Designing a minibinder for an oomycete FYVE-type protein

A binder for this site must cover a patch of leucine, methionine and proline while accommodating the charged and polar side chains around it. Burying nonpolar surface is generally favorable, but burying a polar group without a partner is costly. The target is a FYVE-type domain-containing protein from Oomycota, possibly just one domain of it, and the binder has 91 residues.

Target sequence: MIKRSGTSNVELMEKLLRYKSDPLKIDFMKRTPLHYCMEKGMEDEAIVLMRHGADMNIPDGEGVRVVVHPKATNLLRYLSATPSWISDADIHECMICLEPFPFFSRKHHCDRCGRISCSDCSSASSSWKGRFCFDCKHYQHAT

Starting binder: MKKKYKKLDKKHKKKLKKFFKNDKVPEEERKYYRTFLIGLYEFLSSDDNPLSKEEIEEIMDLAFEVMKNEVSSGNSNSLDLLFMFFGPPIQ

Modelled complex:
């Protein structure tokens, strides 16, 4: 068997996650491993984390969640656990289109990824019962 | 962070010294690699892990491969990420 040089760190991470079933049990600094992967562009590693139940909705020390990162939509395909609830009290703009919420507008949660959206960025689904952002509706059909 | 650095057995200490020499690891970087390997071994050997001695060895060998690749590439992104699972905070 020929090992790919760029996969040794992925292989090691897979083994660590398999033998320790919960990456969230590991003492993280202010940033989660997902935050680090997004900052450094480590997509293969981020996918491994997502497949092992990593949570995109944990804020770092500055309040930033991975789920708002521009490239995070690619990771939603691999969502394998219910992300942390995001309180809409602190969210002043749609997390998908980035438009500020008007004073009297309704804020909606995506029932899959947990992002807070305006009415235009999510909709009800008869097939899966609930309200889902456009990205999550797309990925649910693809699975 | 300074606790438990003396838990590497003689086999892994020897491999680490060989790694530093063969891969020409700068002296100022050796503490980082030593800390990583010690922390990984302590993590794998903890009472909370149901790993056999053979499984631990397999993972340790893989860790040496990762370290060799990081020295060759000139970046530490993979080790920094792995460190988050068991090591001290990344500065």
């Amino acid at each position: 068997m020929i090992k790919r040089s760029g996969t040794s760190n992925v292989e090691l991470m897979e083994k660590l996650l398999r033998y320790k079933s919960d990456p969230l049990k590991i003492d993280f600094m202010k940033r989660t491993p997902l935050h680090y992967c997004m900052e450094k562009g480590m997509e293969d590693e981020a996918i491994v984390l997502m497949r092992h139940g990593a949570d995109m909705n944990i804020p770092d020390g500055e309040g930033v969640r991975v789920v708002v990162h521009p490239k995070a939509t690619n990771l939603l395909r691999y969502l394998s656990a219910t992300p942390s609830w995001i309180s809409d009290a602190d969210i002043h703009e749609c997390m998908i289109c980035l438009e500020p919420f008007p004073f009297f507008s309704r804020k909606h949660h995506c029932d899959r990824c947990g992002r807070i959206s305006c009415s235009d960025c999510s909709s009800a689904s008869s097939s899966w019962k609930g309200r889902f952002c456009f990205d999550c509706k797309h990925y649910q059909h693809a699975t | 962070m300074k606790k438990k650095y003396k838990k590497l057995d003689k086999k892994h200490k020897k491999k680490l010294k060989k790694f530093f020499k063969n891969d020409k690891v700068p002296e100022e970087e050796r503490k980082y690699y030593r800390t990583f390997l010690i922390g990984l071994y302590e993590f794998l050997s903890s009472d909370d892990n149901p790993l056999s001695k053979e499984e631990i060895e397999e993972i340790m060998d893989l860790a040496f491969e990762v370290m060799k690749n990081e020295v060759s590439s000139g970046n530490s992104n993979s080790l920094d990420l792995l460190f988050m699972f068991f090591g001290p905070p990344i500065q």

All structures and outcomes here are computed rather than measured, so any effect on binding is a prediction that may be mistaken.

In the starting model, the binder's fourth helix lays Leu81, Leu82 and Phe85 against the nonpolar patch around target Met13. Its third helix runs along target Ser8 to Tyr19, and its second places Phe43 on target Leu16 and Lys20. Each design applies swaps to the binder that is the best design so far, and is ranked against it.

Design 1. Asn77 to Asp, Met84 to His and Gly87 to Ala together rank better than the start. In the fourth helix, Asp77 adds a salt bridge to target Lys40 and a hydrogen bond to Tyr36, while His84 keeps methionine's contact with target Pro33 and trades Thr32 and Tyr36 for Asp27. In the following loop, the Ala87 backbone gains a hydrogen bond to target Lys25. The new polar pairings plausibly help, though no swap is isolated. All three carry forward.

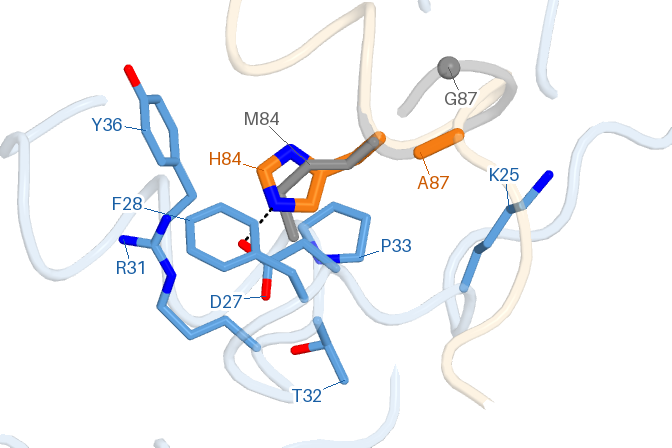
Met84 to His and Gly87 to Ala near target Lys25, Asp27 and Pro33, with old side chains gray, new ones orange and target residues blue. Here and below, any dashes link polar atoms that lie close in one sampled model; the text follows the consensus of the predictions, so the two can differ.

Design 2. With Ala63 to Val and Val66 to Glu, both in the third helix, the binder ranks far worse. Val63 presses more closely on target Leu12, and Glu66 replaces packing against target Ser8 with a hydrogen bond. Crowding at 63 or a partly buried charge at 66 could be responsible.

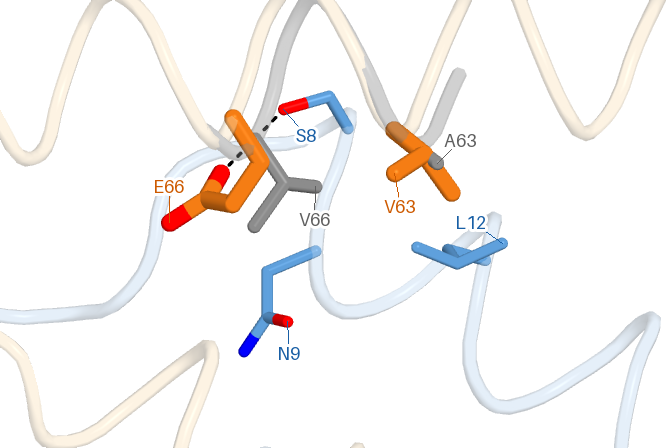
Val66 to Glu and Ala63 to Val beside target Ser8, Asn9 and Leu12.

Design 3. Asp80 to Met and Ile90 to His leave the ranking about the same. Met80 still rests on target Tyr36 but cannot keep aspartate's hydrogen bond, and His90, in the tail, only grazes target Ile26 and Lys30, where isoleucine packed. Neither lost interaction appears essential. Design 1 remains the base.

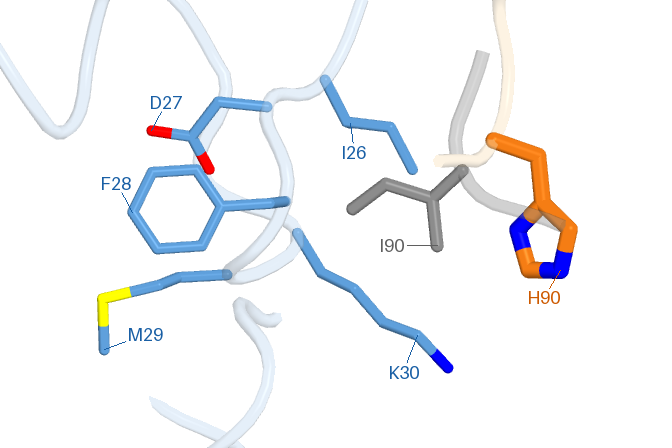
Ile90 to His near target Ile26, Asp27 and Lys30.

Design 4. Asn49 to Ser and Ser78 to Lys make little difference and are not kept. Loop position 49 shifts from brushing target Tyr19 to brushing Lys20. Lys78, in the fourth helix, lies against target Asn9 as serine did, forming no salt bridge.

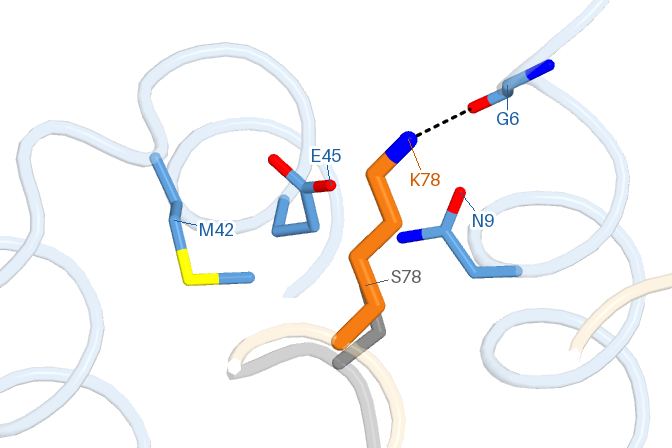
Ser78 to Lys near target Asn9, Met42 and Glu45.

Design 5. Phe85 to Leu with Phe86 to Val ranks about level and is set aside. Leu85 keeps target Met13, gives up Leu17, Asp22 and Leu49, and gains Pro33 and backbone hydrogen bonds to Ser21 and Lys25. Val86 settles on target Leu16, which phenylalanine hardly reached. Gains and losses may cancel.

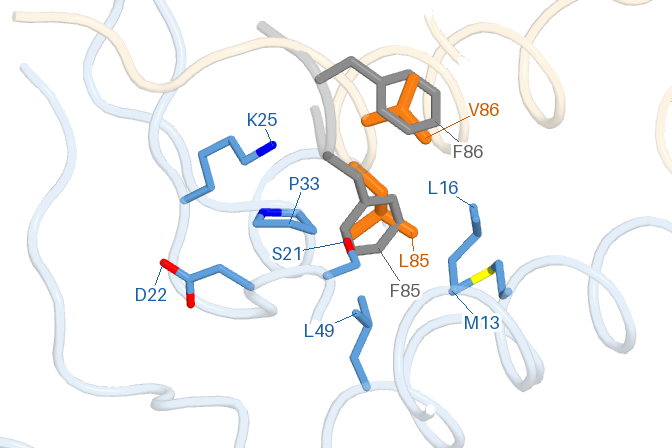
Phe85 to Leu and Phe86 to Val among target Met13, Leu16, Ser21 and Pro33.

Design 6. The ranking again holds steady for Glu65 to Asp with Ser78 to Lys. Asp65, in the third helix, trades a faint contact with target Ser8 for a salt bridge to Lys3, and Lys78 reaches target Met42 as well as Asn9. Exposed salt bridges compete with water, which may explain the absence of benefit. Neither swap is kept.

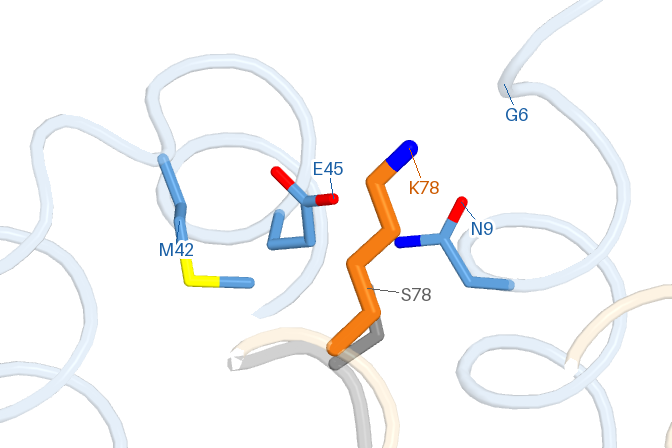
Ser78 to Lys with target Asn9, Met42 and Glu45.

Design 7. Leu82 to Ile and Phe85 to Tyr rank worse. Ile82 retains leucine's contacts with target Leu12 and Met13, but Tyr85 loses target Met13, Leu17 and Leu49, lying instead against Asp22 and Pro33. The hydroxyl may be unwelcome in this nonpolar pocket, although isoleucine's branching could also strain the helix.

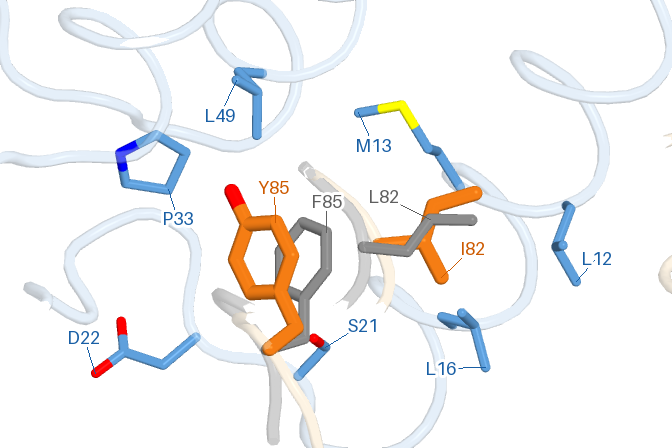
Phe85 to Tyr and Leu82 to Ile around target Leu12, Met13 and Pro33.

Design 8. Swapping Ala87 to Val and Pro89 to Leu gives a binder that ranks worse. The backbone hydrogen bond from 87 to target Lys25 disappears, and neither new side chain finds a lasting partner. Binder Asp77 and Asp80 also lose their hydrogen bonds to target Tyr36, suggesting that altering the tail disturbs the preceding helix.

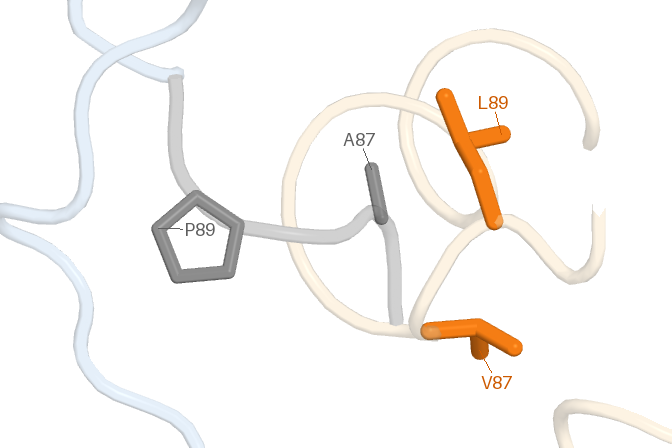
Ala87 to Val and Pro89 to Leu, with the old binder overlaid on the new pose and no target residue near enough to draw.

Design 9. His84 to Tyr, Phe85 to His and Ala87 to Trp also rank worse. Tyr84 loses its packing on target Asp27 and Pro33, His85 touches only Pro33, and Trp87 loses the backbone bond to target Lys25. As in design 7, a more polar ring at 85 leaves target Met13, a plausible part of the cost.

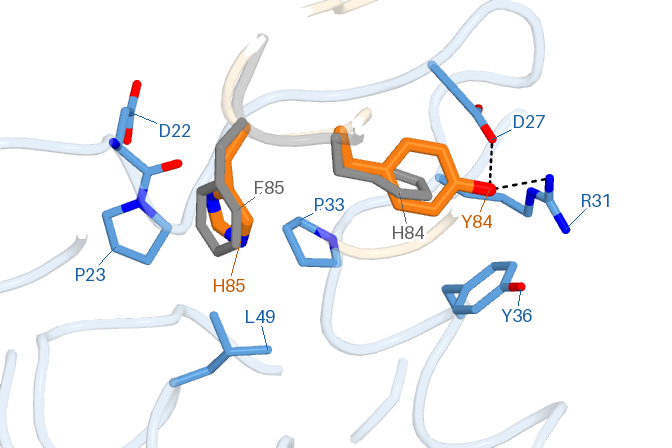
Phe85 to His and His84 to Tyr near target Asp27, Pro33 and Leu49.

Design 10. Ile59 to Tyr combined with Phe85 to Leu ranks better. In the third helix, isoleucine touched target Lys15 and Tyr19; the larger tyrosine spans Leu12, Lys15 and Leu16 and hydrogen-bonds to the Lys15 backbone. Binder Phe43 and Leu44 now cover target Tyr19. Leu85 holds target Met13 and Pro33, much as in design 5. Since that design brought no gain, Tyr59 is the likelier contributor, though it is never tested alone. Both swaps carry forward.

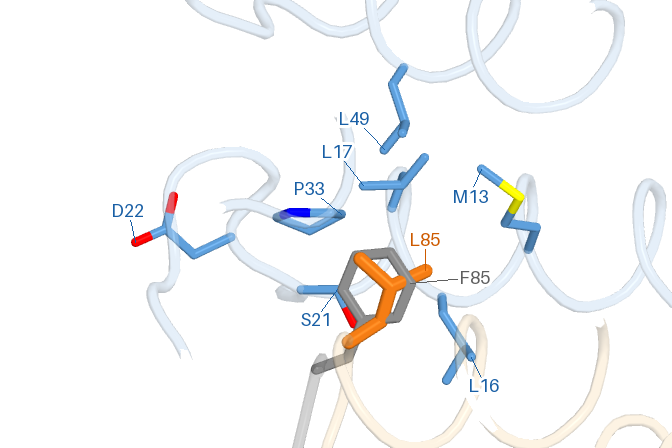
Phe85 to Leu among target Met13, Leu17, Ser21 and Pro33.

Design 11. After Leu40 to Phe, Asp48 to Glu and Leu62 to Arg, the binder ranks far worse. Phe40, in the second helix, gains packing on target Leu12 and Leu16, but loop residue Glu48 loses the salt bridge to target Lys20. Arg62 pairs with target Glu11 while surrendering leucine's packing on Ser8, Glu11 and Lys15. The new charge pair seems poor compensation for that fit, and Phe40 may add crowding.

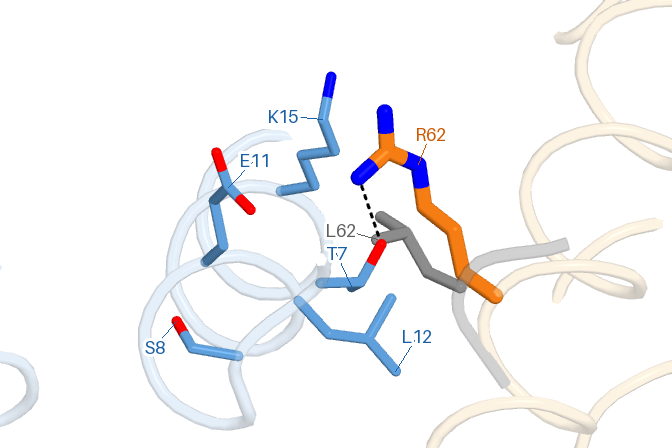
Leu62 to Arg beside target Ser8, Glu11, Leu12 and Lys15.

Design 12. Asn69 to Gln and Ser78 to Lys rank better and join the best design so far. Gln69, in the third helix, stays only loosely near target Ser8 and now Gly6. Lys78 packs against target Asn9 without serine's hydrogen bond, and binder Phe43 gains a backbone bond to target Lys20. These contacts hardly explain the gain. Lys78 brought none in designs 4 and 6, so Gln69 or the changed context may matter.

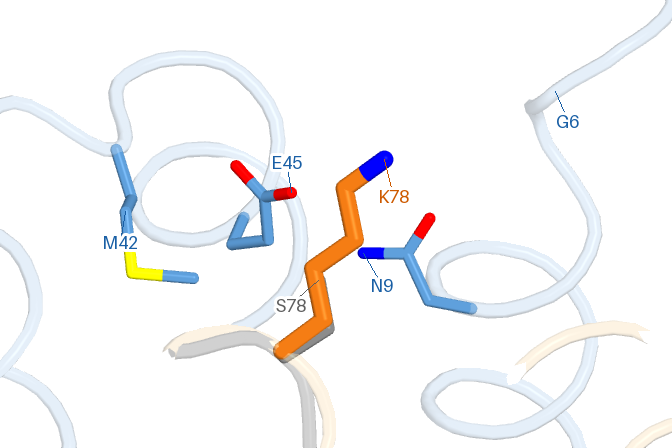
Ser78 to Lys alongside target Gly6, Asn9 and Glu45.

Design 13. Glu65 to Asp, Val66 to Met and Lys78 to Glu rank far worse. The shorter Asp65 loses a hydrogen bond to target Ser8, and Met66 keeps target Asn9 but leaves Ser8. Glu78 brings negative charge close to target Glu45. Asp65 was tolerated in design 6, so suspicion falls mainly on that repulsion and the loss of valine.

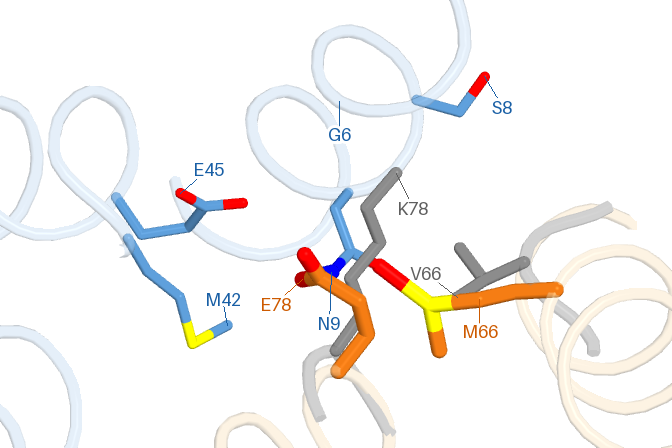
Lys78 to Glu and Val66 to Met near target Ser8, Asn9 and Glu45.

Design 14. Leu40 to Val with Phe43 to Glu ranks far worse too. Position 40 loses only a slight contact with target Leu16. Phenylalanine, however, covered target Leu16, Tyr19, Lys20 and Ser21, whereas Glu43 packs only on Leu16 and hydrogen-bonds to Ser21. Binder Leu44 and Asn49 also lose contacts with target Tyr19, suggesting that the ring organizes this edge.

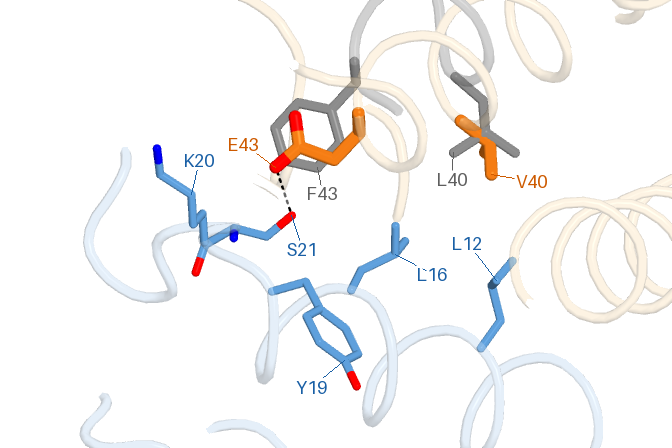
Phe43 to Glu and Leu40 to Val near target Leu16, Tyr19, Lys20 and Ser21.

Design 15. The pair Lys78 to Phe and Leu81 to Phe ranks far worse. Phe78 extends from target Asn9 to Met42 and Glu45. Phe81 occupies leucine's pocket among target Met13, Pro33, Tyr36, Cys37 and Met42, exchanging Glu45 for Leu49. Contacts remain plentiful, but the rings may be too bulky for the binder to seat properly: Phe43 and Leu44, across the interface, both lose contacts.

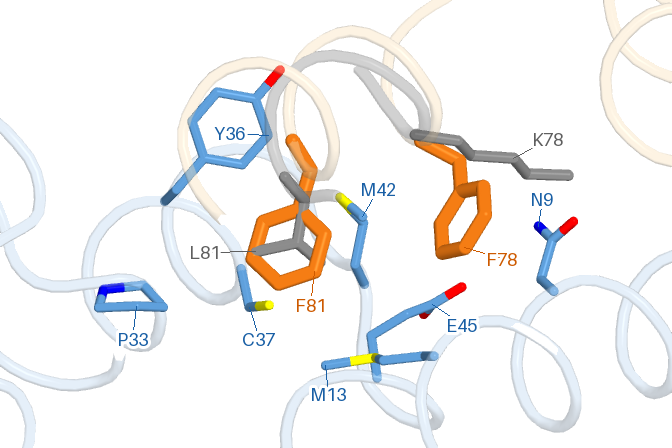
Leu81 to Phe and Lys78 to Phe among target Met13, Tyr36, Met42 and Glu45.

Design 16. Asn49 to Ser, Pro50 to Asp and Asp80 to Asn produce no appreciable change in rank and are dropped. Ser49 loses asparagine's packing and backbone bond with target Tyr19, which Asp50 merely brushes. Asn80 preserves both packing and hydrogen bonding with target Tyr36, so charge at 80 appears unnecessary.

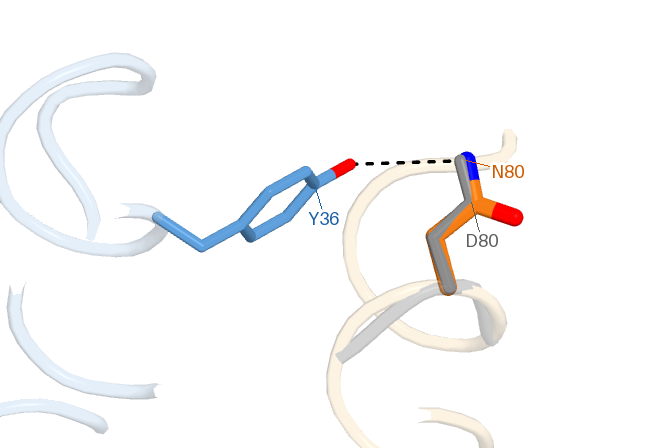
Asp80 to Asn beside target Tyr36.

Design 17. Lys2 to Ser and Ser72 to Glu rank about the same and are not adopted. Neither position, near the amino terminus and in the third helix respectively, makes steady contact with the target before or after.

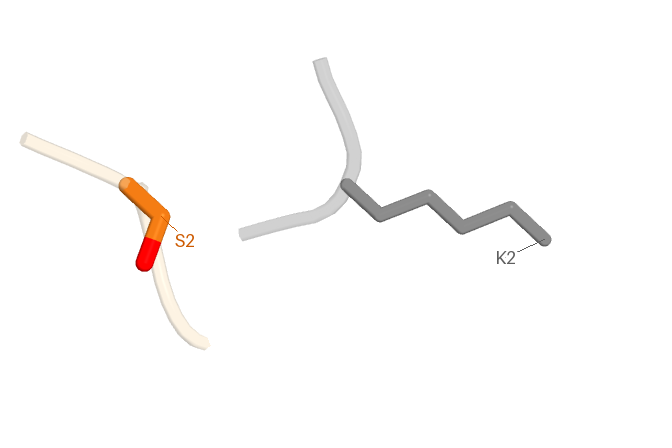
Lys2 to Ser, with the old binder overlaid on the new pose and no target residue within drawing range.

Design 12 is the best overall. It ranks far better than the start, has a confidently predicted interface, and carries Tyr59, Gln69, Asp77, Lys78, His84, Leu85 and Ala87.

Final binder: MKKKYKKLDKKHKKKLKKFFKNDKVPEEERKYYRTFLIGLYEFLSSDDNPLSKEEIEEYMDLAFEVMKQEVSSGNSDKLDLLFHLFAPPIQ

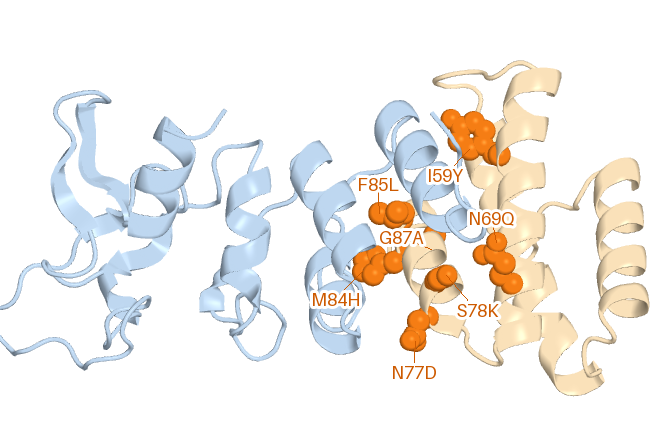
The final complex, with the target pale blue, the binder pale orange and side chains that differ from the start as orange spheres.

For this target, the predictions favor a closely fitted nonpolar center: binder Leu81 and Leu82 around target Met13, with leucine or phenylalanine at 85. Alongside it they favor Leu62 and compact Val66 against the target's Ser8 to Lys15 stretch, Tyr59 across target Leu12 to Leu16, and aromatic Phe43 over target Leu16 to Ser21. At the rim, the favored design pairs Asp77 with target Lys40 and Asp48 with Lys20, rests His84 on target Pro33, and keeps small Ala87 by target Lys25. Binder positions 49, 80 and 90 appear tolerant.

The predictions disfavor designs with charge at 43, 62 or 66, an acid at 78 near target Glu45, polar rings at 85, phenylalanines at both 78 and 81, or bulk at 87. Since swaps were always combined, these assignments are inferences, but they suggest that a new hydrogen bond or salt bridge seldom repays the loss of well-fitted packing.